# Antibody Fv substitutions against an Actinomadura ATP-binding protein

A strand tryptophan, close to a helix and a glycine-rich loop, marks this site on an Actinomadura ATP-binding protein. All structures and effects on binding described here came from computation, and none was measured.

Target sequence: MVEMLPLVAEVGSVAVGRRWLRDVLEPEFGEGHPKVDDTLQALSEVLTNAVLYGTGRHVRVTCTVDGDGAEVAVHNDGRAGGMRPQRQNAAPDAEGGRGLDLVAAFSDQWGIKLIPPDEVKVWFRVRFA

Starting Fv: VH: EVQLVQSGPELKKPGASVKVSCKASGYTSTRVLVNWVRQAPGQGLEWMGWIFIAIGKTTYADDFKGRFVFSLDTSVSTAYLQISSLKAEDTAVYYCERDERRSNWGQGTLVTVSS VL: DIQVTQSPSSLSASVGDRVTITCITSTDEIPLVNWYQQKPGKVPKLLISGFNTLQPGVPSRFSGSGSGTDFTLTISSLQPEDVATYYCLQTNNNLKTFGQGTKVEIK

Here is the predicted structure of the unmutated complex.
Amino acid sequence: MVEMLPLVAEVGSVAVGRRWLRDVLEPEFGEGHPKVDDTLQALSEVLTNAVLYGTGRHVRVTCTVDGDGAEVAVHNDGRAGGMRPQRQNAAPDAEGGRGLDLVAAFSDQWGIKLIPPDEVKVWFRVRFA
Amino acid sequence: EVQLVQSGPELKKPGASVKVSCKASGYTSTRVLVNWVRQAPGQGLEWMGWIFIAIGKTTYADDFKGRFVFSLDTSVSTAYLQISSLKAEDTAVYYCERDERRSNWGQGTLVTVSS
Amino acid sequence: DIQVTQSPSSLSASVGDRVTITCITSTDEIPLVNWYQQKPGKVPKLLISGFNTLQPGVPSRFSGSGSGTDFTLTISSLQPEDVATYYCLQTNNNLKTFGQGTKVEIK
């Protein structure tokens, strides 16, 4: 099961993303599951980083539920004509690496992928079992 | 600025245990990792693992699963590395490192294991 | 887990030479890459984070670059105070791995 939420890249969108992700995860894994809050904290850090330090005006949050776990990802979109190459100029921890430490703390796996031509995906996985 | 002060050198016999401390001073946050790094004499750096201060979650590199245990006493801003069943090959300098706004390293603790 | 290959293991160069040190990973995912300098008898010092972000107080002759799994530390004009061992540290997932180190000496 894959859910997607498009967001404007602004600070208020972090709270929207958190509420949305809770509404995706709790029906699947149980209301009040202790790992849901951990997952929301990891999303908050990735999404805040994308809003404050990303170059696009929009981001997308995806959640893929797969068996006893979920993958959450934030996709920074590119823009025509002026976008800084994400791989060379904006390492995910270049301006504030604390968010990725929190992702590592609250997830089971995480990573960063370049999706051609210029989309950056930051993903993490949580097992709820 | 965060400063990390480690406990002093240790001389131990094989089979003993040792506990290395790493005390943070200055402005500190609990939302950081403490990394532990080993350097045997004349050798390179080896990452051992980290402990996340806020919740005590640990990760260990494969070679350091078992006899090596990270712990915390947050009331005194101190992280610990305990090594049990010491072997001669555990002889090394052990560093702690915190990256709060910039990388800060402890001065290192020499642990010597000899008969 | 990640396999990291750092090369060369040692080098000798003259003052003013351009020096290049390479760190390669076996993973397909984009790693986080840091570069450290360790002078004899000293603790390691972070030079570059995020493969290309120079740390405050580090001379501009140091630079980092990377593409895919290949990452490079460059010293554009080697100075006597740059005699040290240099390490890359790659982070993928929750695991970190140091390269083997590169000892830099002046001839």
């Amino acid at each position: 099961m894959v859910e997607m939420l498009p967001l404007v890249a602004e600070v208020g969108s972090v709270a929207v993303g958190r509420r949305w992700l809770r509404d995706v995860l709790e029906p699947e894994f149980g209301e009040g599951h202790p790992k849901v809050d951990d997952t929301l904290q990891a999303l908050s850090e990735v999404l805040t980083n994308a809003v404050l330090y990303g170059t696009g005006r929009h981001v997308r949050v995806t959640c893929t539920v797969d068996g006893d776990g979920a993958e959450v990802a934030v996709h920074n979109d590119g823009r025509a004509g002026g976008m800084r190459p994400q791989r060379q100029n904006a390492a995910p921890d270049a301006e504030g690496g604390r968010g990725l430490d929190l992702v590592a703390a609250f997830s089971d796996q995480w990573g960063i992928k370049l999706i051609p031509p210029d989309e950056v995906k930051v993903w993490f996985r949580v097992r709820f079992a | 600025e965060v400063q990390l002060v480690q406990s002093g050198p240790e001389l131990k016999k094989p089979g003993a245990s040792v506990k290395v401390s790493c005390k943070a001073s200055g402005y500190t946050s609990t939302r950081v990792l403490v990394n532990w790094v080993r350097q045997a004499p004349g050798q390179g750096l080896e990452w051992m693992g980290w402990i996340f201060i806020a919740i005590g979650k640990t990760t260990y590199a494969d070679d350091f699963k078992g006899r090596f245990v990270f712990s915390l006493d947050t009331s005194v801003s101190t992280a610990y590395l305990q090594i049990s069943s010491l072997k001669a090959e555990d002889t090394a300098v052990y560093y702690c490192e915190r990256d709060e706004r910039r990388s800060n390293w402890g001065q290192g603790t020499l642990v010597t294991v000899s008969s | 887990d990640i396999q990291v290959t750092q090369s060369p293991s040692s080098l000798s160069a003259s003052v003013g030479d351009r020096v290049t040190i390479t760190c390669i990973t076996s993973t397909d995912e984009i790693p986080l890459v840091n570069w450290y300098q360790q002078k004899p008898g000293k603790v390691p010092k972070l030079l570059i984070s995020g493969f290309n972000t120079l740390q405050p107080g580090v001379p501009s002759r140091f630079s980092g670059s990377g593409s895919g799994t290949d990452f490079t530390l460059t010293i554009s004009s080697l100075q006597p105070e740059d005699v040290a061992t240099y390490y890359c540290l790659q982070t993928n997932n929750n695991l970190k791995t140091f390269g083997q180190g590169t000892k830099v000496e002046i001839k």

Numbering is sequential along each chain. Each round was compared with the working design, the best so far.

## Helix contacts and the light-chain rim

Round 1 combined heavy-chain R31Y with light-chain E29F and F51Y. R31 had formed a salt bridge with target E45 and touched L102, while E29 lay against target K113 and F51 against R87 and Q88. The variant ranked worse and could not be placed reliably. Losing the salt bridge may have contributed.

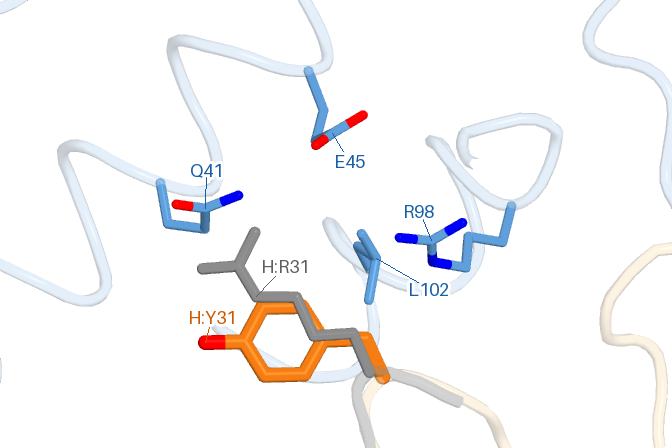
Heavy-chain R31Y near target Q41, E45 and L102, with the old side chain gray, the new one orange and target residues blue. These views use one predicted model apiece and draw its polar contacts as dashes; the text counts only contacts that most of the models share.

Round 2 made heavy-chain F52I and K57L and light-chain I30D. F52 had rested on target L102 and A105, K57 had hydrogen-bonded to the target backbone at A104, A105 and S107, and I30 had contacted target R87 and I112 through L114. This variant scored far below the working design, with no dependable pose. Leucine cannot supply lysine's side-chain hydrogen bonds, and aspartate probably suited the largely nonpolar strand patch poorly.

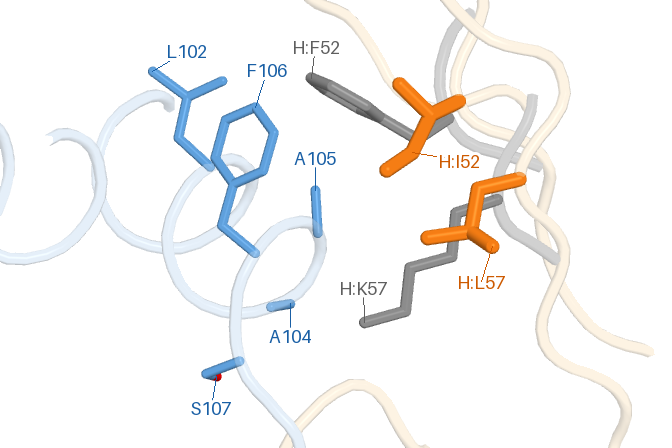
Heavy-chain K57L and F52I laid onto the earlier pose, near target L102 and A104 through S107.

In round 3, heavy-chain K57P replaced the same backbone-binding lysine, and light-chain F51L replaced the ring beside target R87 and Q88. The modelled interface deteriorated sharply, and the pose was uncertain. Proline also lacks an amine to offer the carbonyls at the helix end, a plausible shared cause.

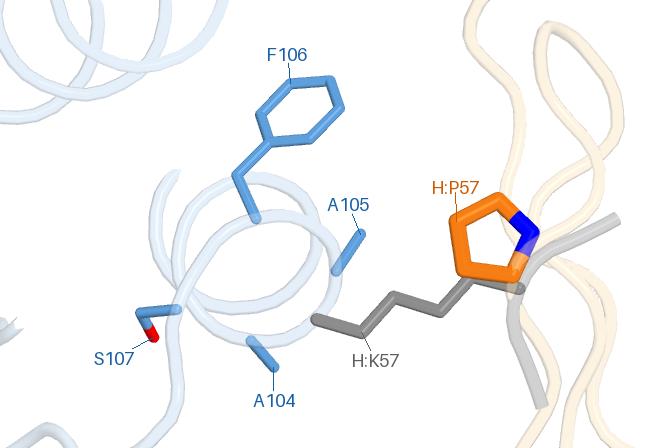
Heavy-chain K57P beside target A104, A105, F106 and S107.

## CDR-H3 and the glycine-rich loop

Round 4 paired heavy-chain D99R, at a residue that only grazed target D101, with light-chain I30V on the strand patch. The pair ranked better and became the working design. R99 hydrogen-bonded to the target G96 backbone, V30 lay against target W110, and light-chain K96 gained a salt bridge to target D101. Removing an acid near D101 may have helped, though neither substitution was isolated.

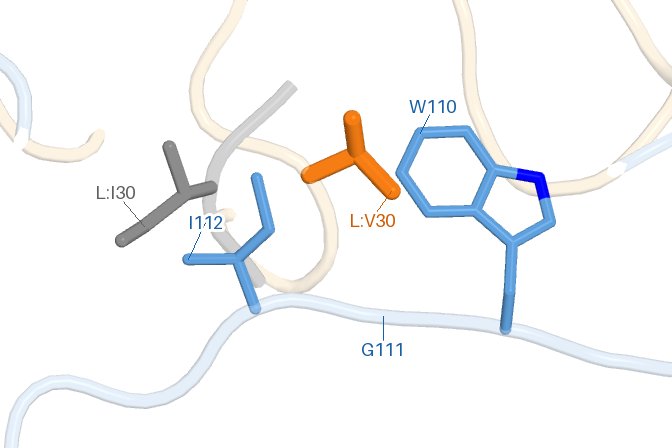
Light-chain I30V near target W110, G111 and I112, with the old binder laid onto the new pose.

Round 5 introduced heavy-chain L33Y and R99H with light-chain T53S. L33 had sat against target D101 and R99 had bonded to G96, whereas T53 had no stable contact. The result ranked far worse. Y33 reached target A105, but the pose shifted, H99 missed G96, and the light-chain K96 salt bridge disappeared. The bulky tyrosine may have displaced the Fv.

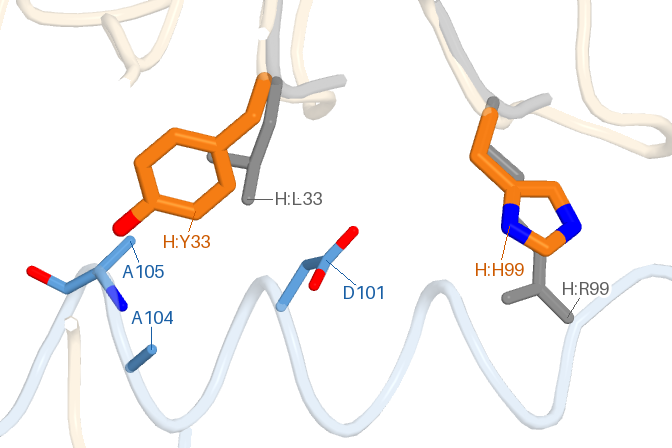
Heavy-chain R99H and L33Y near target D101, A104 and A105, with the old binder laid onto the new pose.

Round 6 made heavy-chain R31T, F52K and R99A, whose original side chains engaged target Q41 and E45, the L102/A105/F106 patch, and G96, respectively. It scored far below the working design and yielded no trustworthy pose. Removing both arginines while putting a charge on a nonpolar patch was probably too disruptive.

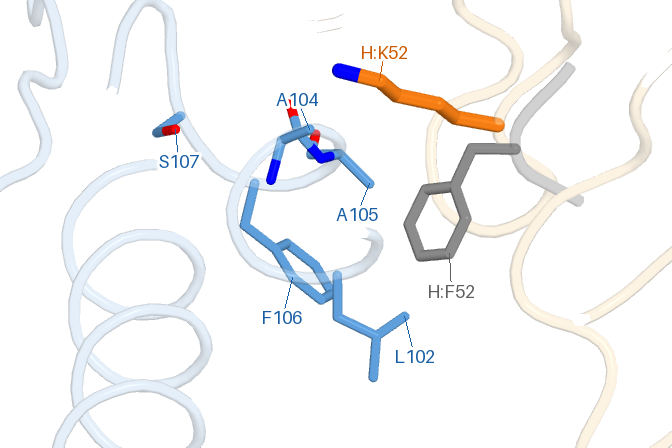
Heavy-chain F52K laid onto the earlier pose, near target L102, A105 and F106.

Round 7 combined heavy-chain I55K and R99H with light-chain F51Y and T91I. I55 and F51 by then lacked stable contacts, R99 bonded to target G96, and T91 touched target W110. The modelled interface improved, and all four were carried forward. K55 formed a salt bridge with target D38 and lay against F106, a likely source of the gain. H99 both bonded to and touched G96, I91 stayed on W110, and Y51 only brushed target A91. R99H and F51Y had each appeared in a losing combination, so their effects could not be read from those rounds alone.

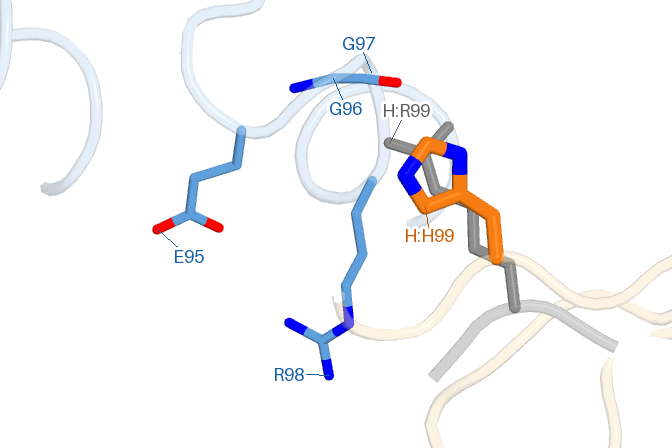
Heavy-chain R99H beside target E95, G96, G97 and R98.

## Around target D101 and W110

Round 8 tested heavy-chain L33F, against target D101, with light-chain L54M, which had no stable contact. The variant ranked worse. F33 added contact with target A105, but heavy-chain R31 left target L102 and light-chain E29 lost a backbone hydrogen bond to target I112. M54 remained out of contact, suggesting that the ring disturbed the fit.

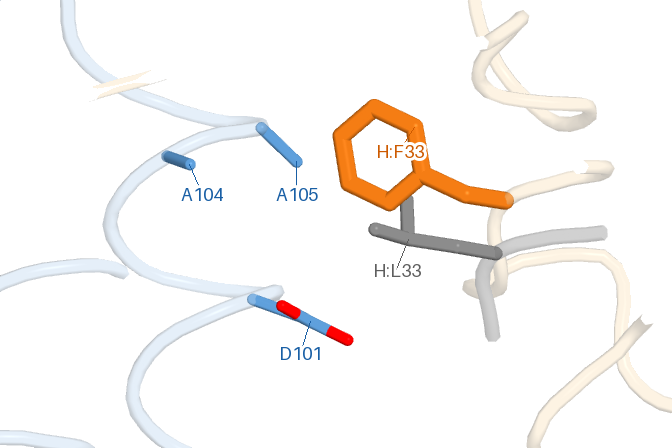
Heavy-chain L33F near target D101, A104 and A105.

Round 9 made light-chain L32Y and N93I. L32 had touched target P92, D93 and I112, while N93 lay against target Q109 and W110 and bonded to W110 through both backbone and side chain. The modelled interface deteriorated markedly. Y32 lost I112, and I93 retained only the backbone bond. Losing the amide that bonded to the strand probably mattered.

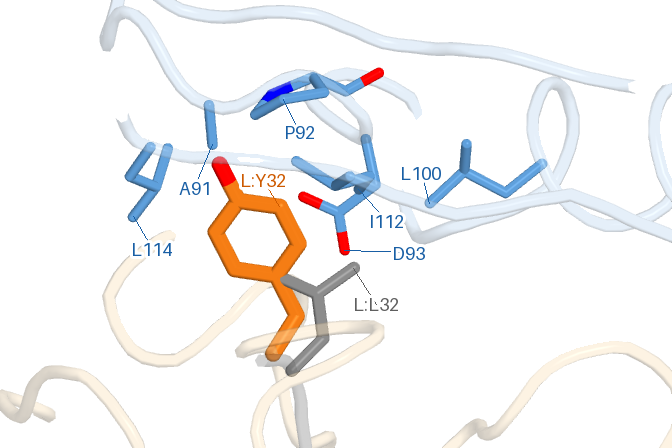
Light-chain L32Y near target P92, D93, L100 and I112.

In round 10, light-chain S49H altered a framework residue touching target G96, and light-chain K96N replaced the salt-bridge partner of target D101. The ranking was essentially unchanged, and neither was kept. H49 bonded to the G96 backbone and reached target G97, while N96 made no lasting contact. Gain and loss may have cancelled.

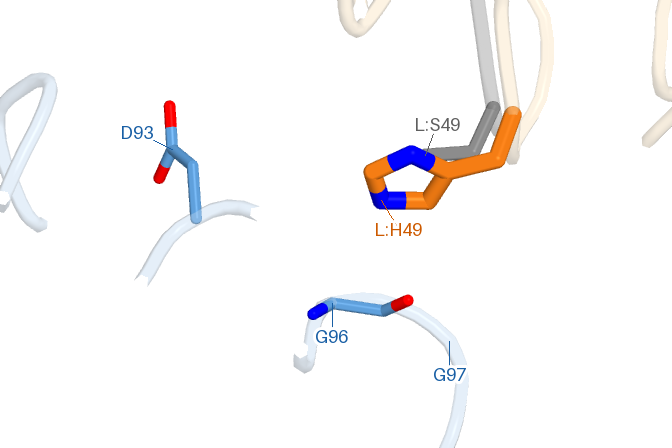
Light-chain S49H near target D93, G96 and G97.

Round 11 changed two neighbors of target D101 through heavy-chain L33V and light-chain K96R. It scored below the working design. V33 still touched D101 and R96 kept the salt bridge, so the contacts did not explain the decline.

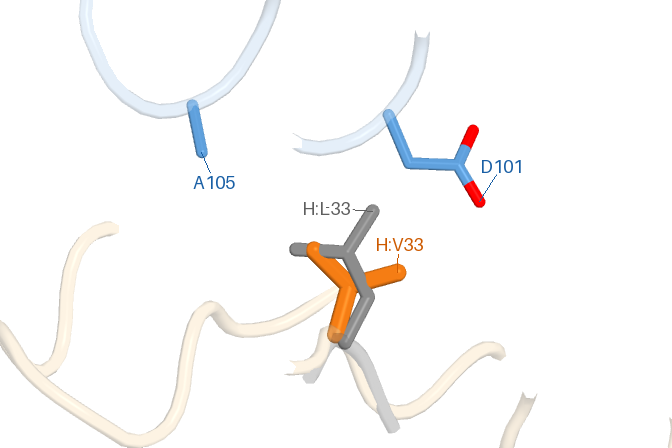
Heavy-chain L33V near target D101 and A105.

## The light-chain loops and their surroundings

Round 12 made light-chain N52G, T53I and N94H. The old residues had only skimmed the target: N52 at N89 and A91, T53 at D93, and N94 at A104 and W110. The variant ranked better and became the working design. In a shifted pose, H94 bonded to the target backbone at A104 and S107 and touched D108 and Q109. I53 settled against target Y53 and G97, while G52 barely met target P85. Light-chain V30 gained target I112 and L114, although target L102 lost heavy-chain contacts. Turning marginal contacts into close ones likely drove the combined gain.

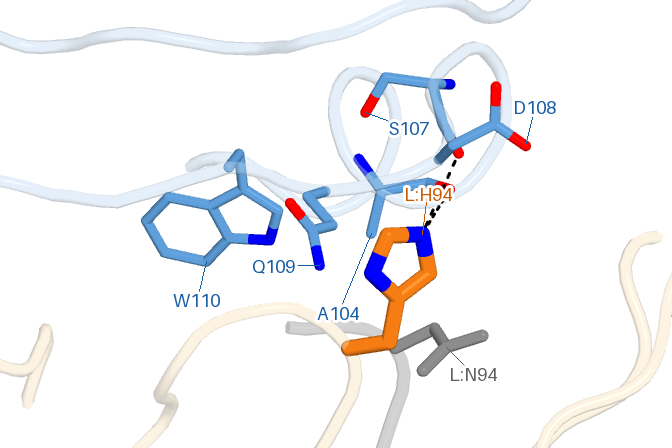
Light-chain N94H near target A104, S107, D108 and Q109.

Round 13 revisited heavy-chain L33F, beside target D101, and noncontacting light-chain L54M, adding heavy-chain R101K at a residue that grazed target P92, E95 and G96. It ranked worse. F33 additionally reached target L102 and A105, K101 remained marginal, and the pose moved, costing heavy-chain R31 its backbone bond to target R98. Again, the ring seemed to add local contact at the expense of overall fit.

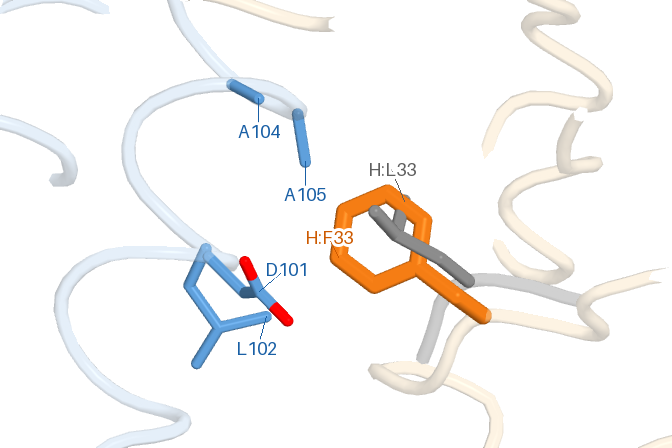
Heavy-chain L33F near target D101, L102 and A105.

Round 14 combined heavy-chain K55R with light-chain S49D, Y51H and N93I. On the target, K55 had engaged D38 and F106, S49 had bonded to the G97 backbone, Y51 had rested on N49 and Y53, and N93 had bonded to W110. The modelled interface deteriorated severely. The pose shifted, and although H51 bonded to target N49, R55 left F106, D49 barely reached G97, and I93 again lacked the side-chain bond. These losses probably added up.

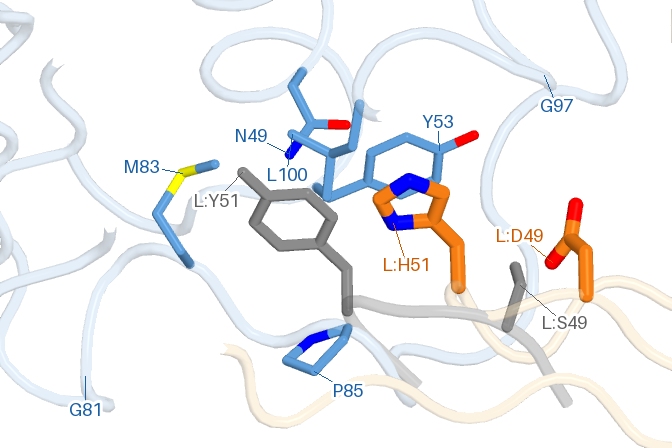
Light-chain Y51H and S49D near target N49, Y53 and G97.

## What the predictions favor

The round 12 design was the best overall, ranking far better than the start with a confidently predicted interface. It carried heavy-chain I55K and D99H and light-chain I30V, F51Y, N52G, T53I, T91I and N94H.

Final Fv: VH: EVQLVQSGPELKKPGASVKVSCKASGYTSTRVLVNWVRQAPGQGLEWMGWIFIAKGKTTYADDFKGRFVFSLDTSVSTAYLQISSLKAEDTAVYYCERHERRSNWGQGTLVTVSS VL: DIQVTQSPSSLSASVGDRVTITCITSTDEVPLVNWYQQKPGKVPKLLISGYGILQPGVPSRFSGSGSGTDFTLTISSLQPEDVATYYCLQINNHLKTFGQGTKVEIK

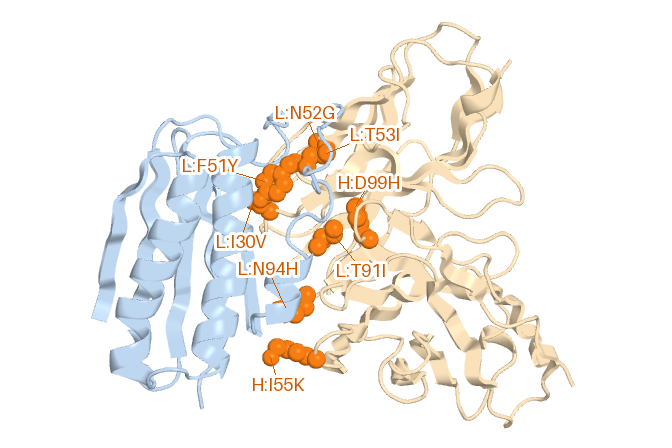
The final complex, with the target pale blue, the binder pale orange and side chains differing from the start as orange spheres.

The predictions favored basic side chains facing the target's helix acids: heavy-chain R31 at E45, heavy-chain K55 at D38 and, less decisively, light-chain K96 at D101. Exposed target backbone suited hydrogen-bonding partners, namely heavy-chain K57 and light-chain H94 at the helix end, light-chain N93 at W110, and heavy-chain H99 and light-chain S49 at G97.

Nonpolar contacts completed the interface. Heavy-chain W50 and F52 covered target A104 through F106, aliphatic light-chain V30, L32 and I91 covered target W110, I112 and L114, and light-chain Y51 and I53 met target Y53.

Although substitutions were always tested in groups, the predictions argued against replacing heavy-chain L33 with a ring or valine, putting charges on the nonpolar patches, or removing the polar side chains of heavy-chain R31, heavy-chain K57 and light-chain N93.